The target is a cupin domain-containing protein from Phenylobacterium sp.

Target sequence: MRKTLSLIAVTWAAMSAGAMAQPAPPVEPDITFISAEQTAALIAKAKAERKDTAMAPVQTMVRAPGLRALVEYRVGPTPASIHEHEAELFYVLEGSGAMIVGGALTDAKRANASNFTGTGVSGGVTYPLSKGDFLLVPAGTPHYYAQVGTQGLTVMSLHIPVAP

Starting minibinder: MNERLEEELKLFRELLKEHREDLREFLRKGSDGGPKERFIIFLAFMHAENAEDLLERMEEAGYSEEEMEELREAVEEFAEEFEEFLKR

A model of the two together, with the target as the first chain:
């Protein structure tokens, strides 16, 4: 609980202080390749930077315009999500857990132009997750990390834009 | 300038206002550490990330510093109220 305060305050403070005073930021460069050693370092960084259970710490692995893959390290359930215009491919790098895919969001609220969130999911299919598993969540499909193993869950998530 | 970006900015301001109302209602009821409190905290993180994305896109689209400052001020007001919530 109290660790959540620190992460949120840092995020909001960085927005308010840094963005207000700066000239136009440069376009972020592409990241075409990372090595296995760099991937291990990103995982270690995500674990070291854990501040709370409300948000999963993320690290960018590869990036191009409109296309990104992230490392996510999770230690407990987080709110359920729908990404209206992206599919998401998960690959389990370490640990274990379970994800519910499908069904309907509980207490659904729109978070932004492209996303809904909720407190959980009713219905759907539960998929256990362990190292080496792949899981595809189509665009517009609810998904929810229903369980996270005691040693955590580390995944690669590839955000795949869906063309209209 | 950008019709889609204008619509997203309008939506963001409405969602930020709605979330402030939700936060105020939750403050009256008290903190319980339960799923709804965690959900409100998650939404606050989502708004911070959304604002960062919108500011970057406004700058790329050539919005004035005054227009960008208006958005930053709205976000800052939310952050101050949210920090007060978290101190409880």
């Amino acid at each position: 609980m109290r660790k959540t305060l620190s992460l949120i305050a840092v995020t909001w403070a960085a927005m308010s202080a840094g963005a207000m005073a700066q000239p136009a930021p440069p376009v972020e460069p592409d990241i075409t390749f990372i090595s296995a050693e760099q991937t291990a370092a990103l995982i270690a960084k995500a674990k070291a930077e854990r501040k709370d259970t409300a948000m999963a710490p993320v690290q960018t692995m590869v990036r191009a315009p409109g296309l990104r893959a992230l490392v996510e390290y999770r230690v407990g359930p987080t709110p359920a999500s729908i990404h209206e215009h992206e599919a998401e491919l998960f690959y389990v790098l370490e640990g274990s857990g379970a994800m519910i895919v499908g069904g309907a969001l509980t207490d659904a609220k729109r978070a932004n132009a492209s996303n809904f969130t909720g407190t959980g999911v009713s219905g759907g299919v539960t998929y256990p997750l362990s190292k080496g598993d792949f899981l595809l969540v189509p665009a517009g499909t609810p998904h929810y990390y229903a369980q996270v193993g005691t040693q955590g869950l580390t995944v690669m998530s590839l955000h795949i834009p869906v063309a209209p | 300038m950008n019709e889609r970006l204008e619509e997203e900015l309008k939506l963001f301001r409405e969602l930020l206002k709605e979330h402030r109302e939700d936060l105020r209602e939750f403050l009256r009821k008290g903190s319980d550490g339960g799923p709804k409190e965690r959900f409100i905290i998650f939404l606050a993180f989502m708004h911070a990330e959304n604002a960062e994305d919108l500011l970057e896109r406004m700058e790329e689209a050539g919005y004035s510093e005054e227009e960008m400052e208006e958005l930053r001020e709205a976000v800052e007001e939310f952050a101050e109220e949210f920090e007060e919530f978290l101190k409880r």

All structures and binding effects described here come from computation rather than experiment.

The first mutant combines A51R, E69S and F82I, and predicted binding is sharply reduced. The binder can no longer be placed reliably on the target. In the starting design, A51 grazes target M15, F82 rests against target I8, and E69 has no lasting partner. A long, charged arginine may fit poorly beside the methionine, but the three effects cannot be separated. The start remains the reference.

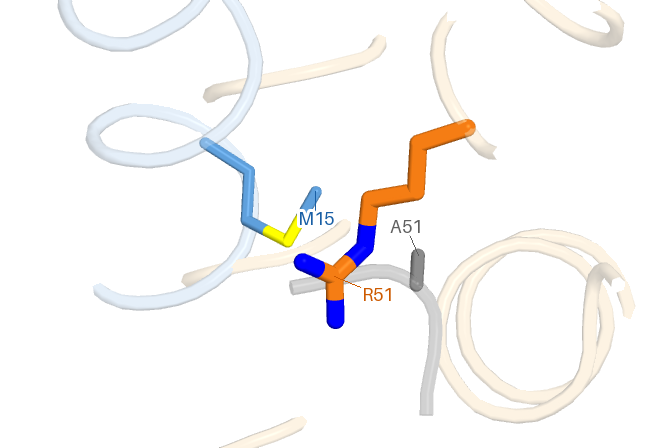
A51R near target M15, with the mutant overlaid on the earlier pose, the old side chain gray, the new one orange and target residues blue. Here and below, any dashes link polar atoms that lie close in one sampled model; the text follows the consensus of the predictions, so the two can differ.

With E37D, F45Y and N50D, predicted affinity rises. All three lie in the binder's second helix, where position 37 stays clear of the target. Y45 keeps the phenylalanine's contacts with target L7 and M55 and trades I8 for T4. D50 gives up a hydrogen bond to the backbone of target A111 but keeps the one to N112, against which it now also packs. Binder R38 gains a hydrogen bond to the backbone of target P77. No single mutation can take the credit, and all three pass into the new reference.

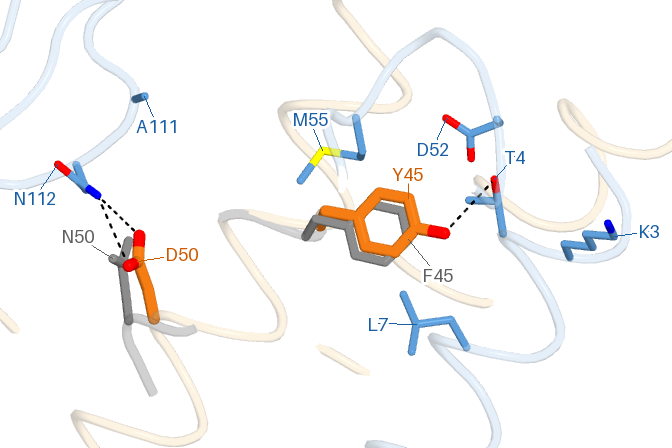
F45Y and N50D, with target T4, L7, M55, A111 and N112.

F82P, on its own, is predicted to be harmful. The phenylalanine, in the third helix, only brushes target T4 and I8, and proline loses even that. The binder shifts, and its H19 and R38 lose their hydrogen bonds to the target backbone. Proline lacks the amide hydrogen a helix needs, so distortion may matter as much as the missing ring.

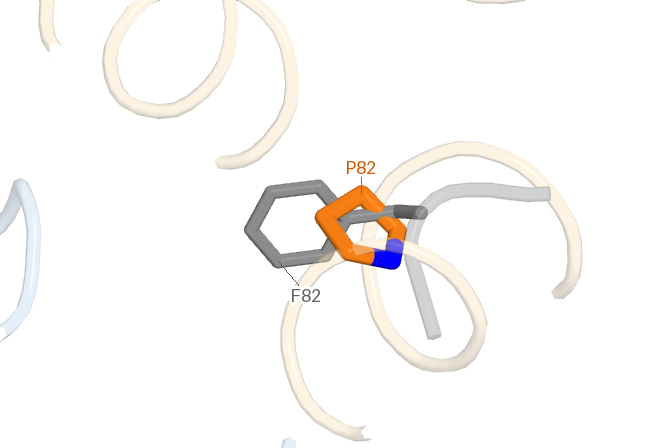
F82P, with the old binder overlaid on the new pose and no target residue near enough to draw.

The mutant carrying L11M, I41D and Y45F comes out behind in the prediction. M11 meets target R110 and A113 just as leucine does. D41, however, hardly reaches target M1 and A54, two nonpolar neighbours that suit isoleucine better than a carboxylate. F45 retains target M55 but loses T4 and L7. The thinner packing at these two positions is a plausible cause.

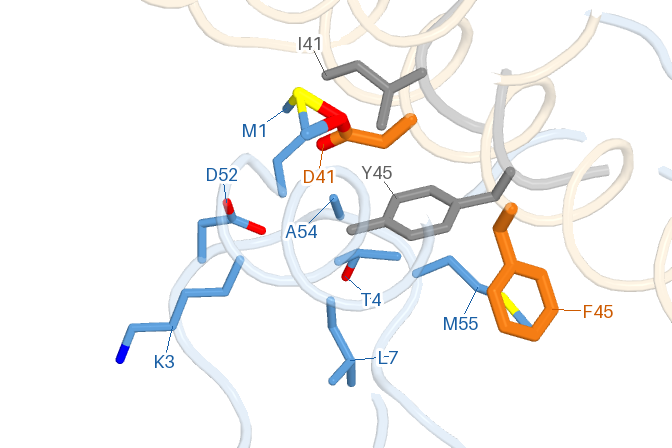
Y45F and I41D, with target M1, T4, L7, A54 and M55.

Predicted affinity falls steeply with F42Q, L55Q and E76P, and no dependable complex emerges. In the reference, F42 lies against target M55, P79 and T117, L55 against target M15, and E76 at the edge of target W12. Two hydrophobic contact residues turn polar while a proline enters the third helix, and any of these could be responsible.

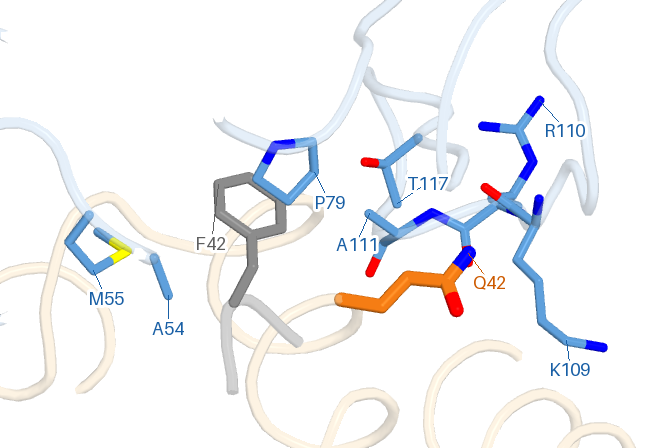
F42Q overlaid on the earlier pose, near target M55, P79 and T117.

Together, P35L, A48I and D50Y reduce predicted binding. Both aliphatic replacements add packing, L35 against target T119 and I48 against target I8 and W12. Y50 still touches target N112 but loses the aspartate's hydrogen bond. The binder moves, gaining contacts with target K109 and A111 while losing those of I41 with target A54 and R38 with target P77. Extra bulk seems to reseat the helix to no net advantage.

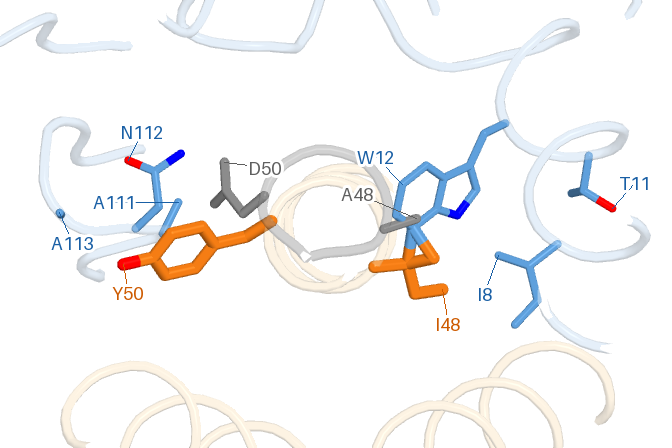
D50Y and A48I, with target I8, T11, W12 and N112.

H19F, R38N and L86I leave predicted binding essentially unchanged. F19 loses the histidine's hydrogen bond to the backbone of target R110. The shorter N38 loses its bond to target P77 and only skims A54, while I86 lets go of target M1 and L5. These contacts appear dispensable here, although a new one between binder L43 and target T117 may compensate. The reference stays as it is.

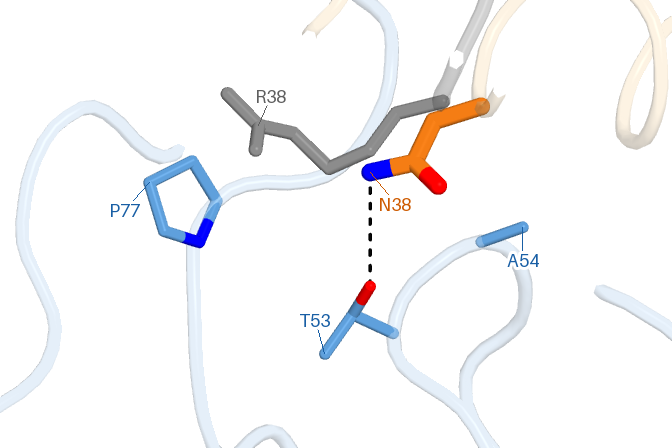
R38N, with target T53, A54 and P77.

The single mutation L15A is predicted to be very harmful, leaving no credible bound arrangement. L15 projects from the first helix against target R110 and N112. Polar residues like these still offer carbon surface to a leucine, and alanine is presumably too short to cover it. The leucine may also help hold the binder's helices together.

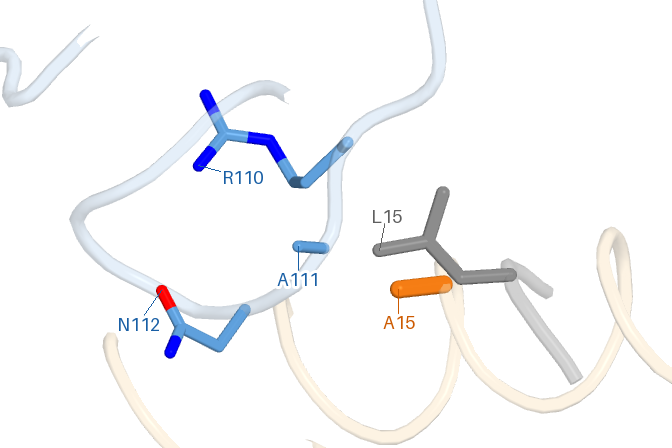
L15A, with target R110, A111 and N112.

N2D, L27R and V75F come out ahead in the prediction. Positions 2 and 27 make no sustained contact with the target before or after. In the third helix, V75 touches target W12, whereas F75 reaches target I8. The binder settles differently, bringing its L43 against target T117 and its M46 against target N115. A larger hydrophobe facing the target's nonpolar helix is an attractive explanation, though indirect effects of the other two mutations remain possible. This mutant becomes the reference.

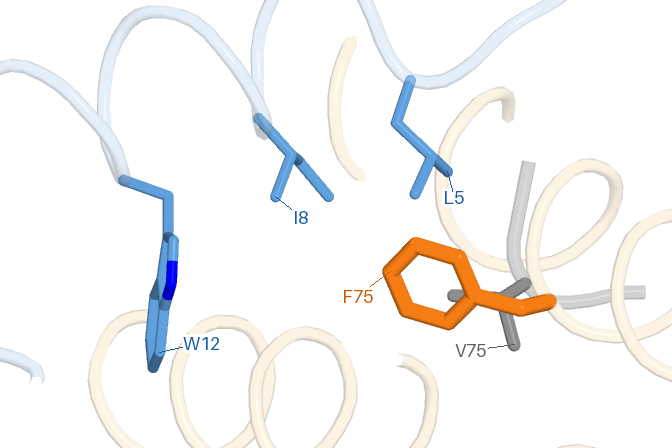
V75F, with target L5, I8 and W12.

Predicted affinity drops with R38Q, F75M and F82Y. Q38 makes only glancing contact with target T53, A54 and P79, in place of arginine's firmer contact with A54. M75 meets target W12 rather than I8, while Y82 stays on I8. Binder Y45 also loses target M55. Since shortening R38 is tolerated in the earlier R38N mutant, the changes at 75 and 82 deserve at least equal suspicion.

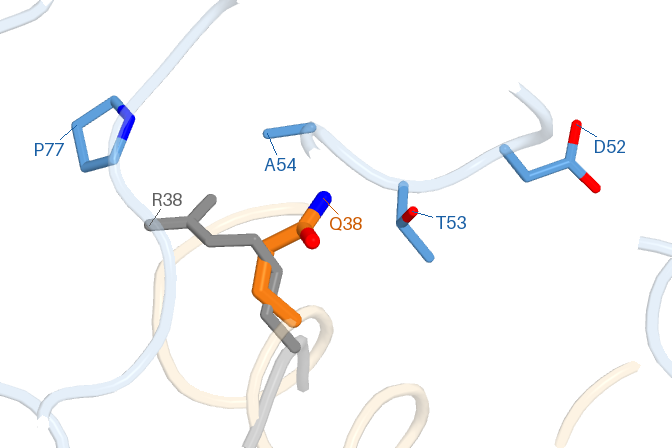
R38Q, with target T53, A54 and P77.

E18Q, D50N and E52D look conservative, yet predicted binding is greatly reduced. Neutralising E18 removes its salt bridge with target K109. N50 keeps the hydrogen bond to target N112 and regains the one to the A111 backbone, while D52 touches target M15 instead of skirting W12. Elsewhere, binder H19, R38 and L43 lose contacts. Removing two negative charges near the target's basic K109 and R110 may be costly, but the contacts do not clearly explain so large a drop.

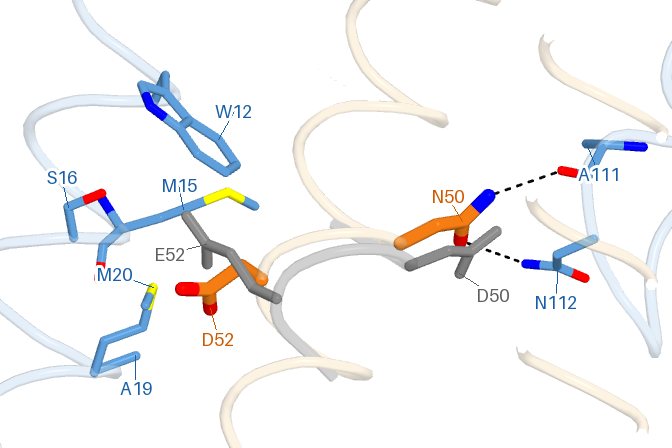
D50N and E52D, with target W12, M15, A111 and N112.

L43Y alone falls far behind in the prediction. Leucine sits against A111 and T117 on the target's strands. Tyrosine adds a hydrogen bond to T117 but loses A111, and the pose changes. The binder's first helix suffers: L15 and H19 both leave target R110, and D22 loses its salt bridge with target K109. The ring is probably too large for this spot, and one hydrogen bond does not repay the displacement.

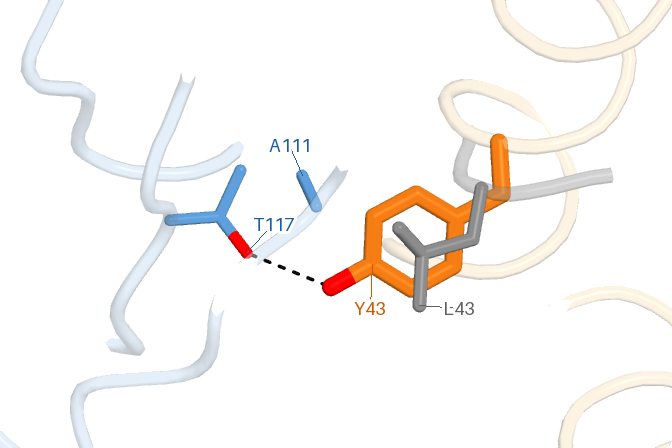
L43Y, with target A111 and T117.

For E8Y, E76D and L86I, predicted affinity falls drastically, and the binder's placement becomes uncertain. In the reference, E8 just reaches target A113, and the other two residues have no consistent partner, so lost contacts explain little. L86I also occurs in the earlier neutral mutant, which points tentatively to the bulky Y8 or to D76, aspartate being a poorer helix former than glutamate.

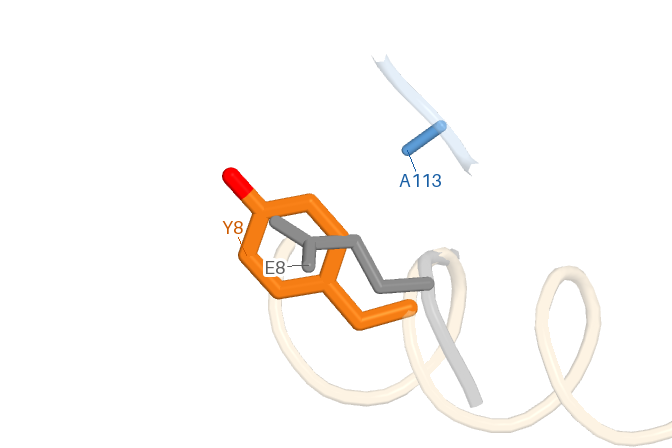
E8Y overlaid on the earlier pose, beside target A113.

The combination of F42M, E56P and E76T is predicted to be strongly harmful. M42 keeps only target P79 of the phenylalanine's three partners, losing M55 and T117. P56 remains at the fringe of target P25 but puts a proline in the second helix. T76 gains a hydrogen bond to target W12, yet the binder shifts and its L43 also leaves target T117. As with F42Q, the result suggests a need for the broad ring, although both mutants also introduce a proline and replace E76.

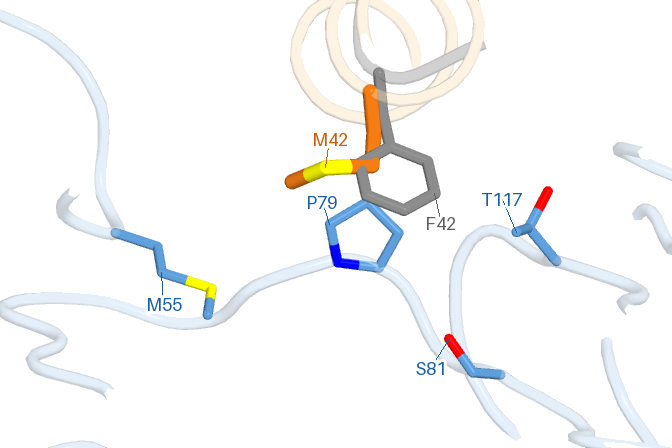
F42M, with target M55, P79 and T117.

With F39V alone, predicted binding is greatly improved. Phenylalanine lies across target K109, T117, G118 and T119. Valine keeps the last two and picks up P79. Its neighbours gain as well: binder R38 now packs against target P77 and P79, and binder L43 against target K109. Binder H19 and M46 lose contacts, but the smaller side chain seems to let this end of the second helix sit more snugly. F39V is carried into the reference.

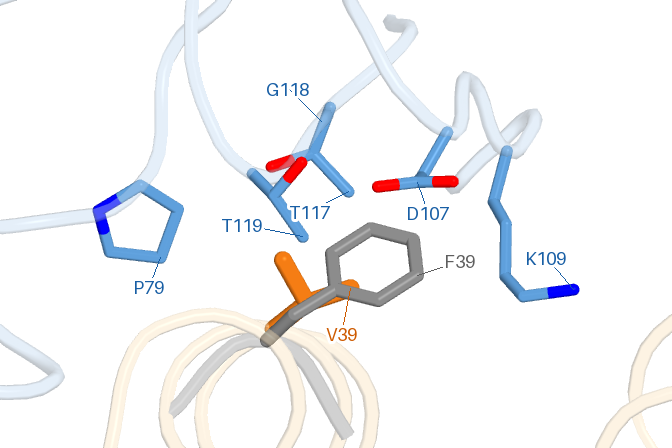
F39V, with target P79, K109, T117, G118 and T119.

P35Y, Y45L and E65W cut predicted affinity severely. Y35 touches target T119 as proline does, and W65 merely brushes target M20. The clearest change is at 45, where tyrosine hydrogen-bonds to the backbone of target T4 and contacts T4, L7, I8 and M55, while leucine keeps only I8. Binder R38 also loses target T53, A54 and P77. Losing the tyrosine's reach is a likely contributor, though it is not tested alone.

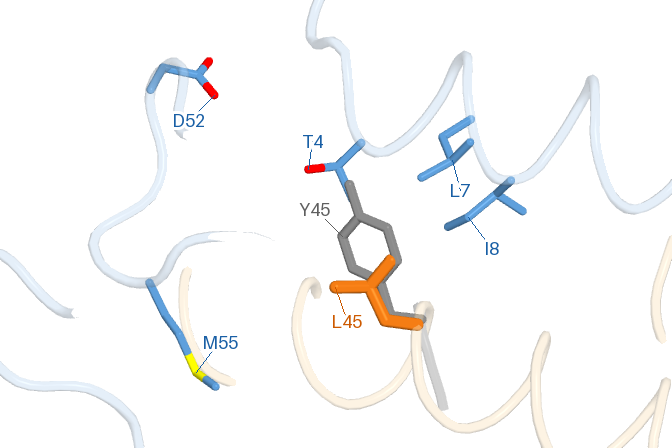
Y45L, with target T4, L7, I8 and M55.

The best design overall is the F39V mutant, which also carries N2D, L27R, E37D, F45Y, N50D and V75F. It is far ahead of the start in the prediction, with a confidently modelled interface.

Final minibinder: MDERLEEELKLFRELLKEHREDLREFRRKGSDGGPKDRVIIFLAYMHAEDAEDLLERMEEAGYSEEEMEELREAFEEFAEEFEEFLKR

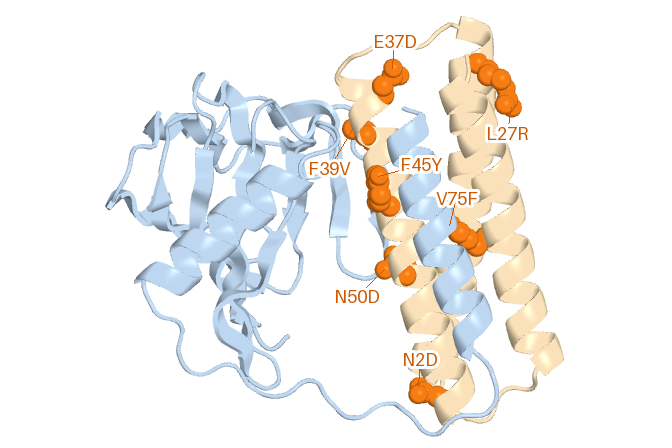
The whole final complex, with the target pale blue, the binder pale orange and side chains that differ from the start as orange spheres.

The predictions favor a binder whose second helix carries closely fitted hydrophobic side chains. The firmest evidence comes from single mutations: valine rather than phenylalanine at 39, against target P79, G118 and T119; leucine rather than tyrosine at 43, against target K109, A111 and T117; and, in the first helix, leucine rather than alanine at 15, against target R110.

Combined mutants suggest, less firmly, phenylalanine at 42 against target M55, P79 and T117, tyrosine at 45 bridging the target's helix and M55, and a nonpolar residue at 41 beside target A54. The target's helical I8, W12 and M15 appear to suit hydrophobes such as binder F82, F75 and L55. On the polar side, the favored design has D50 hydrogen-bonded to target N112, D22 paired with target K109, and E76 hydrogen-bonded to target W12.

The predictions argue against new prolines in the helices, polar replacements at hydrophobic contacts, and excess bulk against the target's strands, even where it brings an extra hydrogen bond.